# Nanobody substitutions against a DUF38 domain-containing protein

A binding site made mostly of β-strands, with charged and aromatic side chains side by side, poses a problem of mixed chemistry. A binder must cover its nonpolar surfaces without leaving charges or hydrogen-bonding groups buried and unpaired. Here the site belonged to a DUF38 domain-containing protein from Caenorhabditis remanei, possibly a single domain of it, and the binder was a 124-residue nanobody. All structures and binding outcomes came from computation, and none was measured.

Target sequence: MEYKEVEKAEMRRMMDSDQWKEGKRFEFSGGPQFPVSIDNLAHLDSFRVDMKTLTNADLVMIRDILLKSTNISFGDFYMIHPIRLSDASKVFGSLNSVNSIIVKHPNPMFKFKISIDRRHFYIEKVSC

Starting nanobody: QVQLQESGGGLVQAGGSLRLSCAASGRTSSIKIMGWFRQAPGKEREFVAAINVKAGFTYDADSVKGRFAISRDNAKNTVYLQMNSLKPEDTAVYYCAAGESPLGRDPPEKYNYWGQGTQVTVSS

Co-folded model of the target and the binder:
Amino acid sequence: MEYKEVEKAEMRRMMDSDQWKEGKRFEFSGGPQFPVSIDNLAHLDSFRVDMKTLTNADLVMIRDILLKSTNISFGDFYMIHPIRLSDASKVFGSLNSVNSIIVKHPNPMFKFKISIDRRHFYIEKVSC
Amino acid sequence: QVQLQESGGGLVQAGGSLRLSCAASGRTSSIKIMGWFRQAPGKEREFVAAINVKAGFTYDADSVKGRFAISRDNAKNTVYLQMNSLKPEDTAVYYCAAGESPLGRDPPEKYNYWGQGTQVTVSS
């Protein structure tokens, strides 16, 4: 899949729109890398996006997004170059079970579960 | 437990189409993913397609992308695999699978429930 510089600009314009701000579900699977900052996903209910990898900066941004989230129920970052759950635990805290990390939220009614299965970094809202 | 029943397999000429169905019954409330795997003679079982039950995202193997489409009927707990532009290399036993985790692809060991399989044979 070739790089999509024109698609970057087009995506940024779309994300400035009122229609984007009201969106609930989003998918980007046509390239090796979601072309803009992942904090643009913060308002969504559900998303799936391709990434080359998740850097420590990406993980910090994900943590901050989840702590403020009122809407996210499911996320899927597909990684061409996957990280291990142990690498993610440096940002999110200790492993909670065999293959997951629990991220507590200020709203005590729910928490987030992070898991990695091969190349997928999953985020799942879980009721408490 | 969950029980999965496939149907729709058969013999078809290359370039043709088939639609597979998989009906889930039993304690289906725990199912978060449903999908299809296939196994040709002498090969390992390979991922074909899956659908996340809640979010509706679909996942396709590269070998079938653009030709196969998975869909779901929420009212009937049934998933479908529409197979178009079939090729002889698509010949395999197709297995429906369901999982209690929202994981969308490989590996098959992550899927908790399996159907008995339905034969798809594509003649040249």

Residues are numbered sequentially along each chain, without an antibody numbering scheme. In the starting model, the binder's CDR2 loop lay against target R25 to E27, S46 to R48, F74, D76 and H120. Its CDR3 loop reached target F74, D117, Y122 and E124, and K32 in CDR1 formed a salt bridge with target E124. Each mutant carried one substitution in the running best and was compared with it.

## 1. A55G

A55G removed a methyl group in CDR2, where the alanine backbone had hydrogen-bonded to target R25. With this substitution, engagement of the target was predicted to be impaired. The mutant could not be placed with confidence and was dropped. Glycine can make the same backbone bond, so the cost may have come from a more flexible loop.

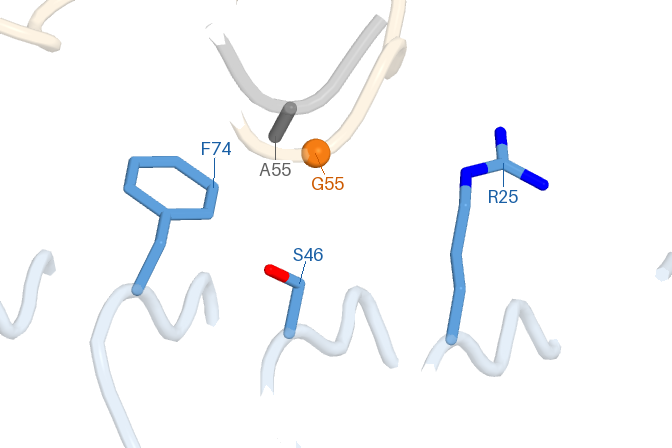
A55G beside target R25, S46 and F74, with the old side chain gray, the new one orange and target residues blue. Throughout, dashed lines are the polar contacts of just the one model drawn; the text follows the consensus of the predictions, so the two can differ.

## 2. F57K

F57K replaced a CDR2 ring that had packed against target R25, F26, E27, S46, F47, R48 and F74. The mutant showed reduced binding in the prediction. No reliable pose emerged, and F57 stayed. Lysine probably covered this patch poorly while bringing a positive charge near the target's arginines.

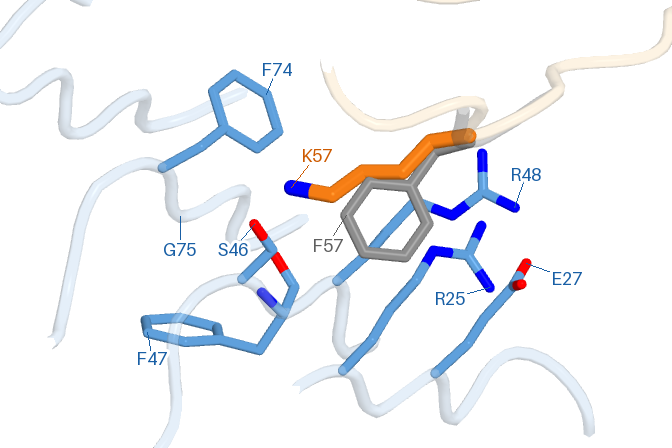
F57K, overlaid on the earlier pose, with target R25, E27, S46, F47, R48 and F74.

## 3. R105F

R105F was made in CDR3, where the arginine had only grazed target D117, H120 and Y122. The computed outcome was an improvement in binding, and the mutant became the running best.

F105 packed on target Y78 and H120, and the pose shifted. Binder N52 gained a hydrogen bond to target Y122, K54 met target F74, and F57 gained target G75 while leaving R25. The G104 backbone lost its bond to target Y122. A ring probably suited these aromatic neighbors better than a loosely engaged charge, although the rearrangement may also have contributed.

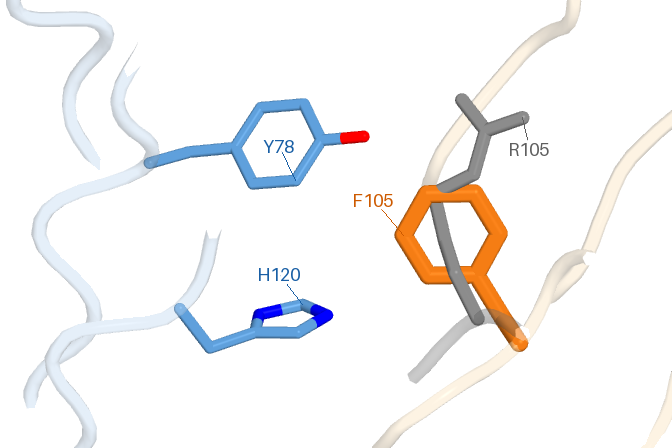
R105F with target Y78 and H120.

## 4. Y59E

Y59E replaced a CDR2 tyrosine that had packed on target R48 and H120 and hydrogen-bonded to target D76. In simulations, the mutant was predicted to bind far less favorably than the running best. Its placement was uncertain, and Y59 was retained. Glutamate lacked the ring and presumably offered a repelling charge to target D76 in place of a hydrogen-bond donor.

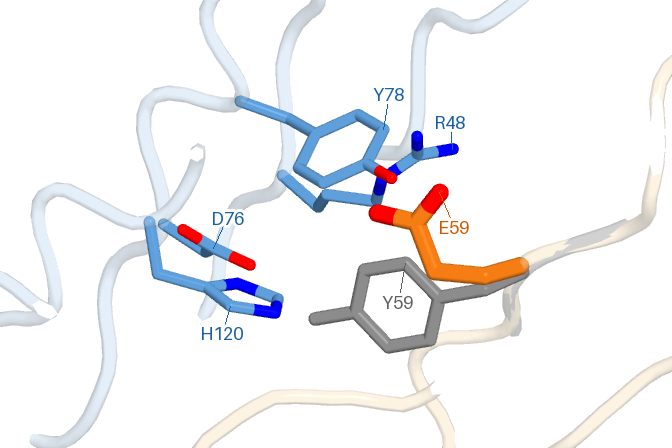
Y59E, overlaid on the earlier pose, with target R48, D76, Y78 and H120.

## 5. F57N

F57N altered a residue that by then touched target E27, S46 to R48, F74 to D76 and Y122. With asparagine there, engagement was expected to be severely impaired. Modelling gave no dependable complex, and the mutant was discarded. A short polar amide was probably a poor substitute for a broad nonpolar contact.

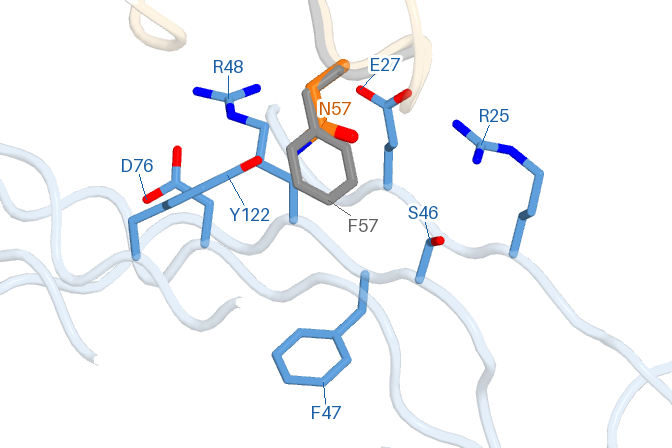
F57N, overlaid on the earlier pose, with target E27, S46, F47, R48, D76 and Y122.

## 6. F57L

F57L exchanged the same ring, centered on target S46 to R48, for a branched aliphatic side chain. The mutant showed improved predicted binding and became the running best, retaining F105.

L57 packed on target R25, E27, S46, F47, R48 and F74. Binder T58 gained a hydrogen bond to target E27, and P102 packed on target F74. The binder lost the contacts of N52 with target Y122, K54 with target F74 and F105 with target H120. Leucine kept the position nonpolar, and its smaller size may have let CDR2 settle more closely against the strands.

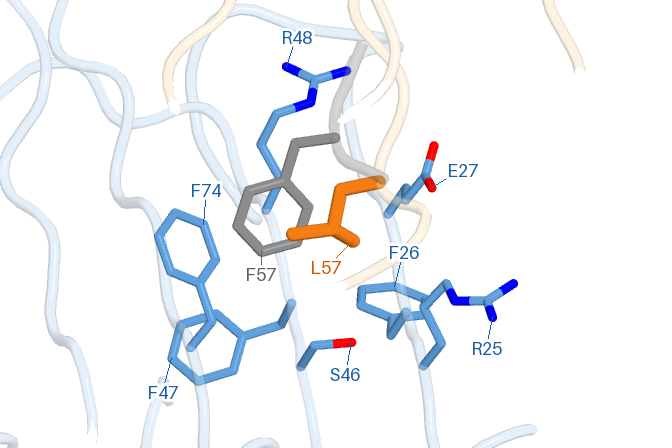
F57L with target R25, E27, S46, F47, R48 and F74.

## 7. L57R

L57R put a long cationic side chain where leucine had touched target R25, E27, S46 to R48 and F74. The modelled result was a steep decline in binding. The mutant had no trustworthy pose, so L57 stayed. As with lysine, a possible pairing with target E27 apparently could not offset placing a charge near target R25 and R48.

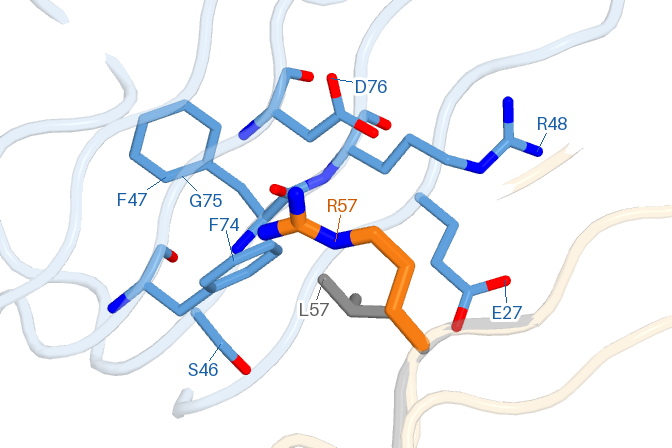
L57R, overlaid on the earlier pose, with target E27, S46, F47, R48, F74 and D76.

## 8. G104R

G104R added a side chain to a CDR3 residue whose backbone was then hydrogen-bonded to target H120. The mutant was predicted to bind more favorably than the running best and replaced it, carrying L57 and F105 forward.

R104 kept the backbone bond and both packed on and hydrogen-bonded to target Y78. Binder Y59 also reached target Y78, while N52 and K54 recovered their contacts with target Y122 and F74. Binder L57 and P102 left target F74, and L103 left target D117. Arginine's length and flat, hydrogen-bonding tip probably let it use a tyrosine that glycine could not reach.

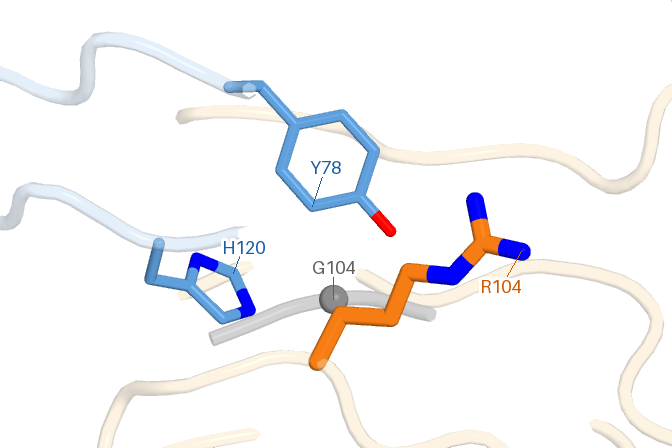
G104R with target Y78 and H120.

## 9. R104Y

R104Y replaced the arginine that had engaged target Y78 through its side chain and H120 through its backbone. Given this substitution, engagement was predicted to weaken, and R104 was kept.

Y104 instead packed on target D117 and R118 and hydrogen-bonded to D117. The binder's L103 backbone gained bonds to target R118 and H120, and F105 moved from target D117 to Y78. Binder Y59 lost target Y78, and P102 lost target Y122. The new contacts apparently did not repay the loss of the arrangement around R104.

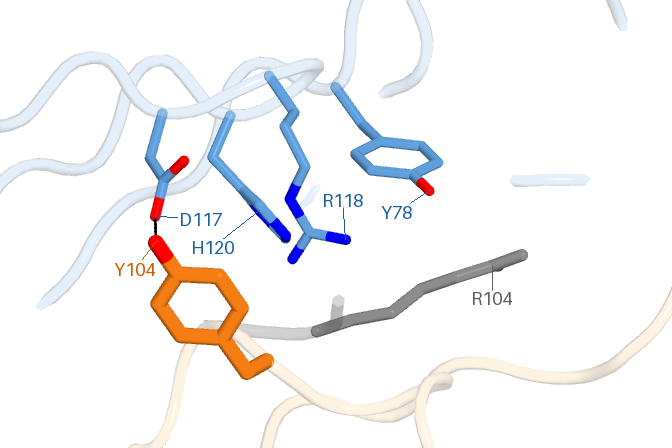
R104Y with target Y78, D117, R118 and H120.

## 10. Y59M

Y59M replaced the tyrosine that now packed on target R48, Y78 and H120 while bonding to D76. The mutant showed greatly reduced computed binding. It yielded no convincing pose and was set aside. Nonpolar bulk alone seemed insufficient, as methionine offered neither a flat ring nor a donor for target D76.

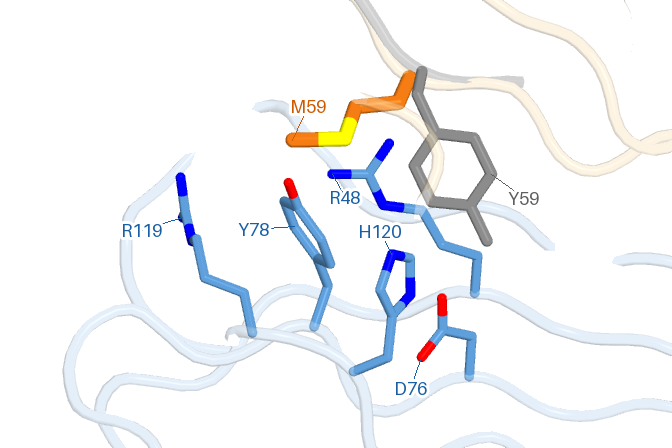
Y59M, overlaid on the earlier pose, with target R48, D76, Y78 and H120.

## 11. L57P

L57P introduced proline where leucine had rested on target E27, S46, F47 and R48. The predicted consequence was a sharp fall in binding. The complex could not be modelled reliably, and L57 remained. Proline may have covered too little surface or distorted the binder backbone, which bonded to the target through neighboring G56 and T58.

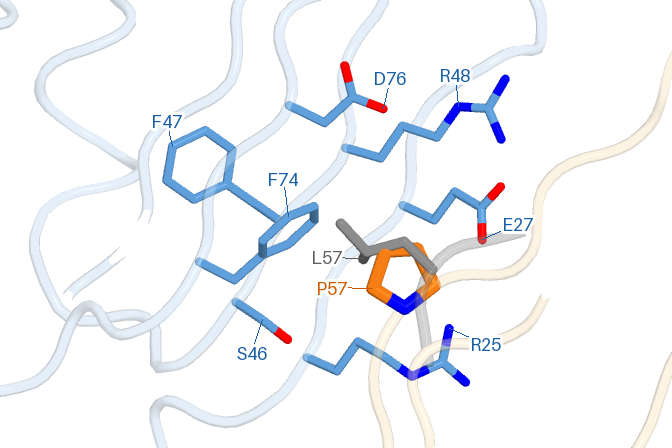
L57P with target R25, E27, S46, F47 and R48.

## 12. L57Y

L57Y restored a ring, now bearing a hydroxyl, at the leucine's contact with target E27 and S46 to R48. In simulations, this mutant was computed to bind much less favorably than the running best. Its pose was unresolved, and it was dropped. Phenylalanine had been tolerated in earlier designs, so the hydroxyl may have fitted poorly, or the adjusted interface may have left less room for a ring.

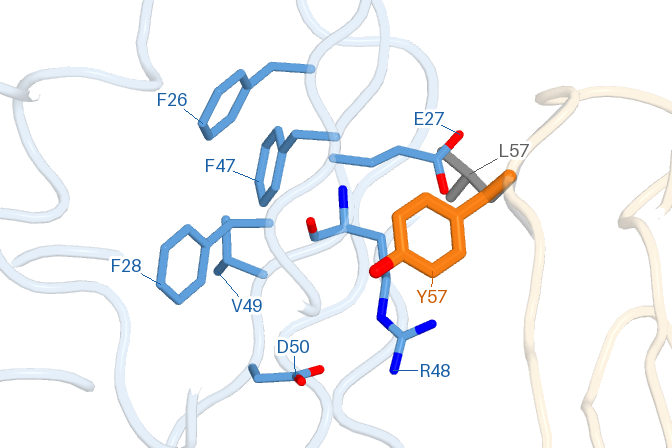
L57Y, overlaid on the earlier pose, with target F26, E27, F28, F47 and R48.

## 13. F105L

F105L replaced the CDR3 ring that had come to lie on target D117 and R118. With leucine there, engagement was expected to suffer badly. No pose was well supported, and F105 stayed. Since phenylalanine outranked both arginine and leucine, a flat aromatic face probably mattered beyond simple hydrophobicity.

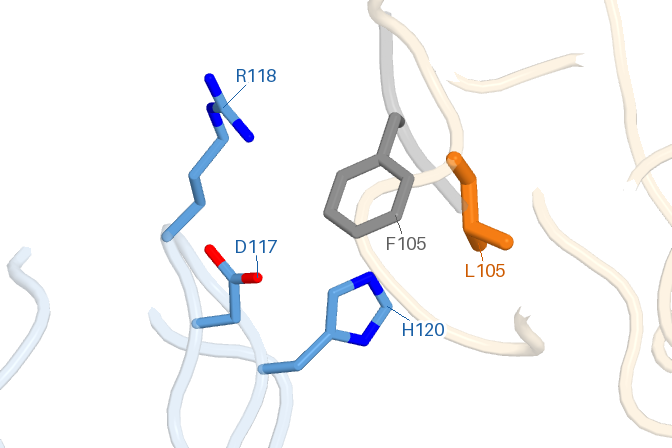
F105L, overlaid on the earlier pose, with target D117, R118 and H120.

## 14. K110E

K110E reversed the charge of a CDR3 lysine that had sat close to the like-charged target R118. The mutant showed a large loss of predicted binding. It could not be positioned confidently, and K110 was retained. The contacts did not explain this result, since the reversal might have been expected to relieve a repulsion.

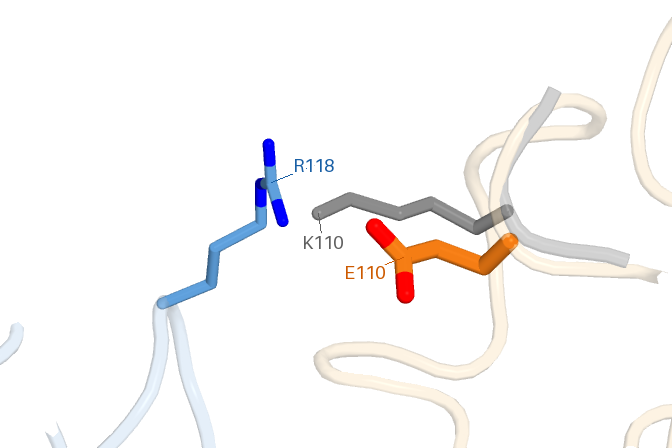
K110E, overlaid on the earlier pose, with target R118.

## 15. A55L

A55L enlarged a CDR2 alanine that by this stage packed on target F74. The computed outcome was a large decline in binding. No credible pose was obtained, and A55 stayed. The space beside target F74 may have accommodated a methyl group but little more.

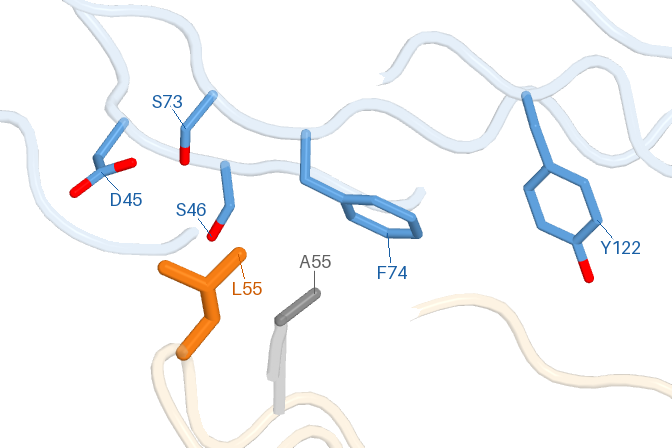
A55L with target D45, S46, S73, F74 and Y122.

## 16. Y59R

Y59R placed arginine where tyrosine had bonded to target D76 and packed on R48, Y78 and H120. The mutant was predicted to bind far less favorably than the running best. Its placement remained doubtful, and it was discarded. Arginine could in principle pair with target D76, but would also approach target R48. Together with glutamate and methionine, it suggested a need for tyrosine's neutral ring and hydroxyl, whose separate contributions were not tested.

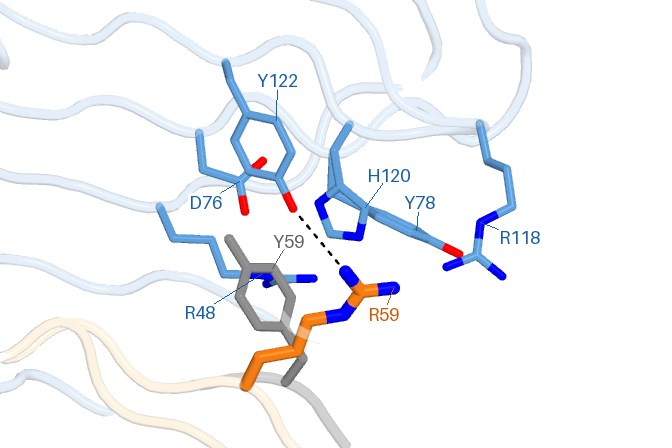
Y59R with target R48, D76, Y78 and H120.

## 17. A55V

A55V introduced a β-branched side chain where alanine had touched target F74. With valine there, engagement was predicted to be strongly impaired, and A55 was kept.

The pose shifted, with V55 packing on target S46 and bonding through its backbone to target R25. Binder L57 regained target F74, but K54 lost it, and the hydrogen bonds from N52 to target Y122 and from T58 to target E27 disappeared. Even modest added bulk appeared to displace CDR2.

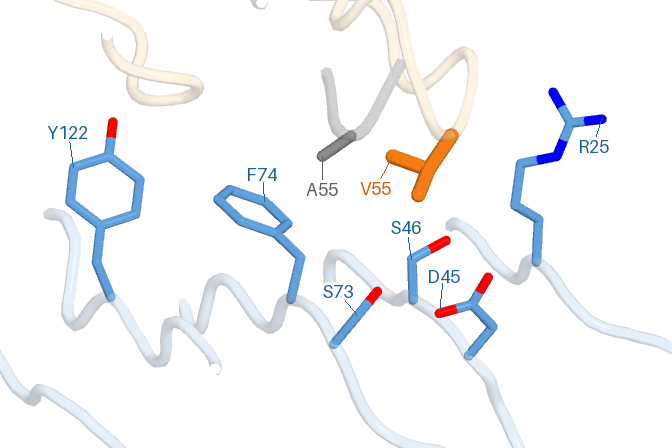
A55V with target R25, S46, F74 and Y122.

## 18. L103G

L103G removed a CDR3 side chain that had packed on target H120 and Y122. The mutant showed much weaker modelled binding. It had no well-defined pose and was not carried forward. Glycine probably left these rings uncovered and loosened the loop bearing R104 and F105.

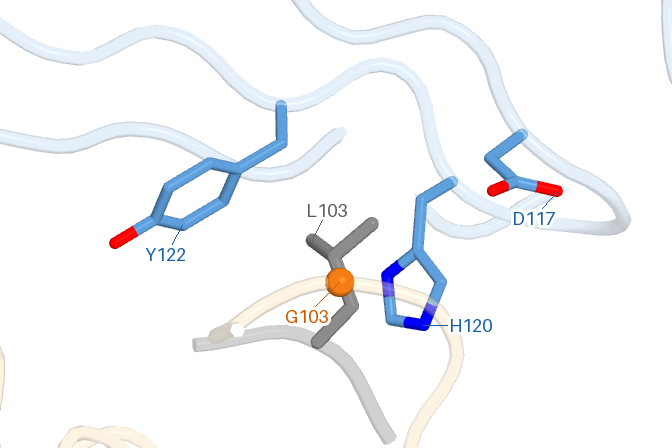
L103G, overlaid on the earlier pose, with target D117, H120 and Y122.

## The final design and what the target favored

The best design overall was mutant 8, which combined F57L, G104R and R105F. It was predicted to bind far better than the starting nanobody, and its interface was modelled with confidence.

Final nanobody: QVQLQESGGGLVQAGGSLRLSCAASGRTSSIKIMGWFRQAPGKEREFVAAINVKAGLTYDADSVKGRFAISRDNAKNTVYLQMNSLKPEDTAVYYCAAGESPLRFDPPEKYNYWGQGTQVTVSS

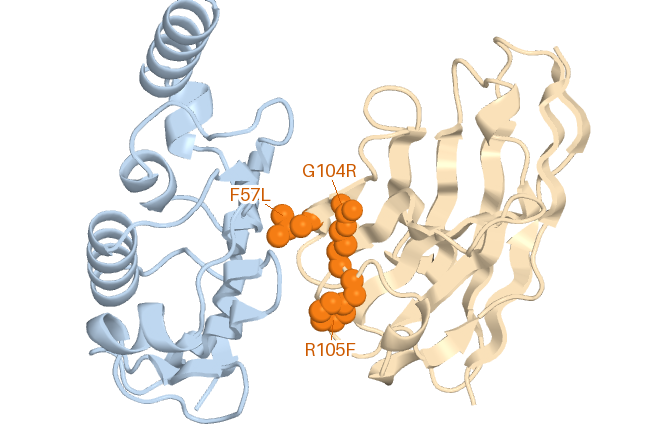
The final complex, with the target pale blue, the binder pale orange and side chains that differ from the start shown as orange spheres.

In CDR2, the predictions favored a moderately sized nonpolar side chain at position 57, with leucine the best of those tried against target E27 and S46 to R48. Backbone hydrogen bonds flanked it, from G56 to target R25 and from T58 to target E27 and R48. Position 55 did best with alanine beside target F74, and position 59 with tyrosine, which bonded to target D76 while packing on R48, Y78 and H120.

In CDR3, they favored leucine at 103 over target H120 and Y122, arginine at 104 against target Y78, and phenylalanine at 105 on target D117 and R118.

The predictions disfavored charged or polar side chains and proline at 57, glycine or added bulk at 55, and loss of the ring at 59 or 105. They also argued against glycine at 103, tyrosine in place of R104, and glutamate at 110, despite the nearby target R118.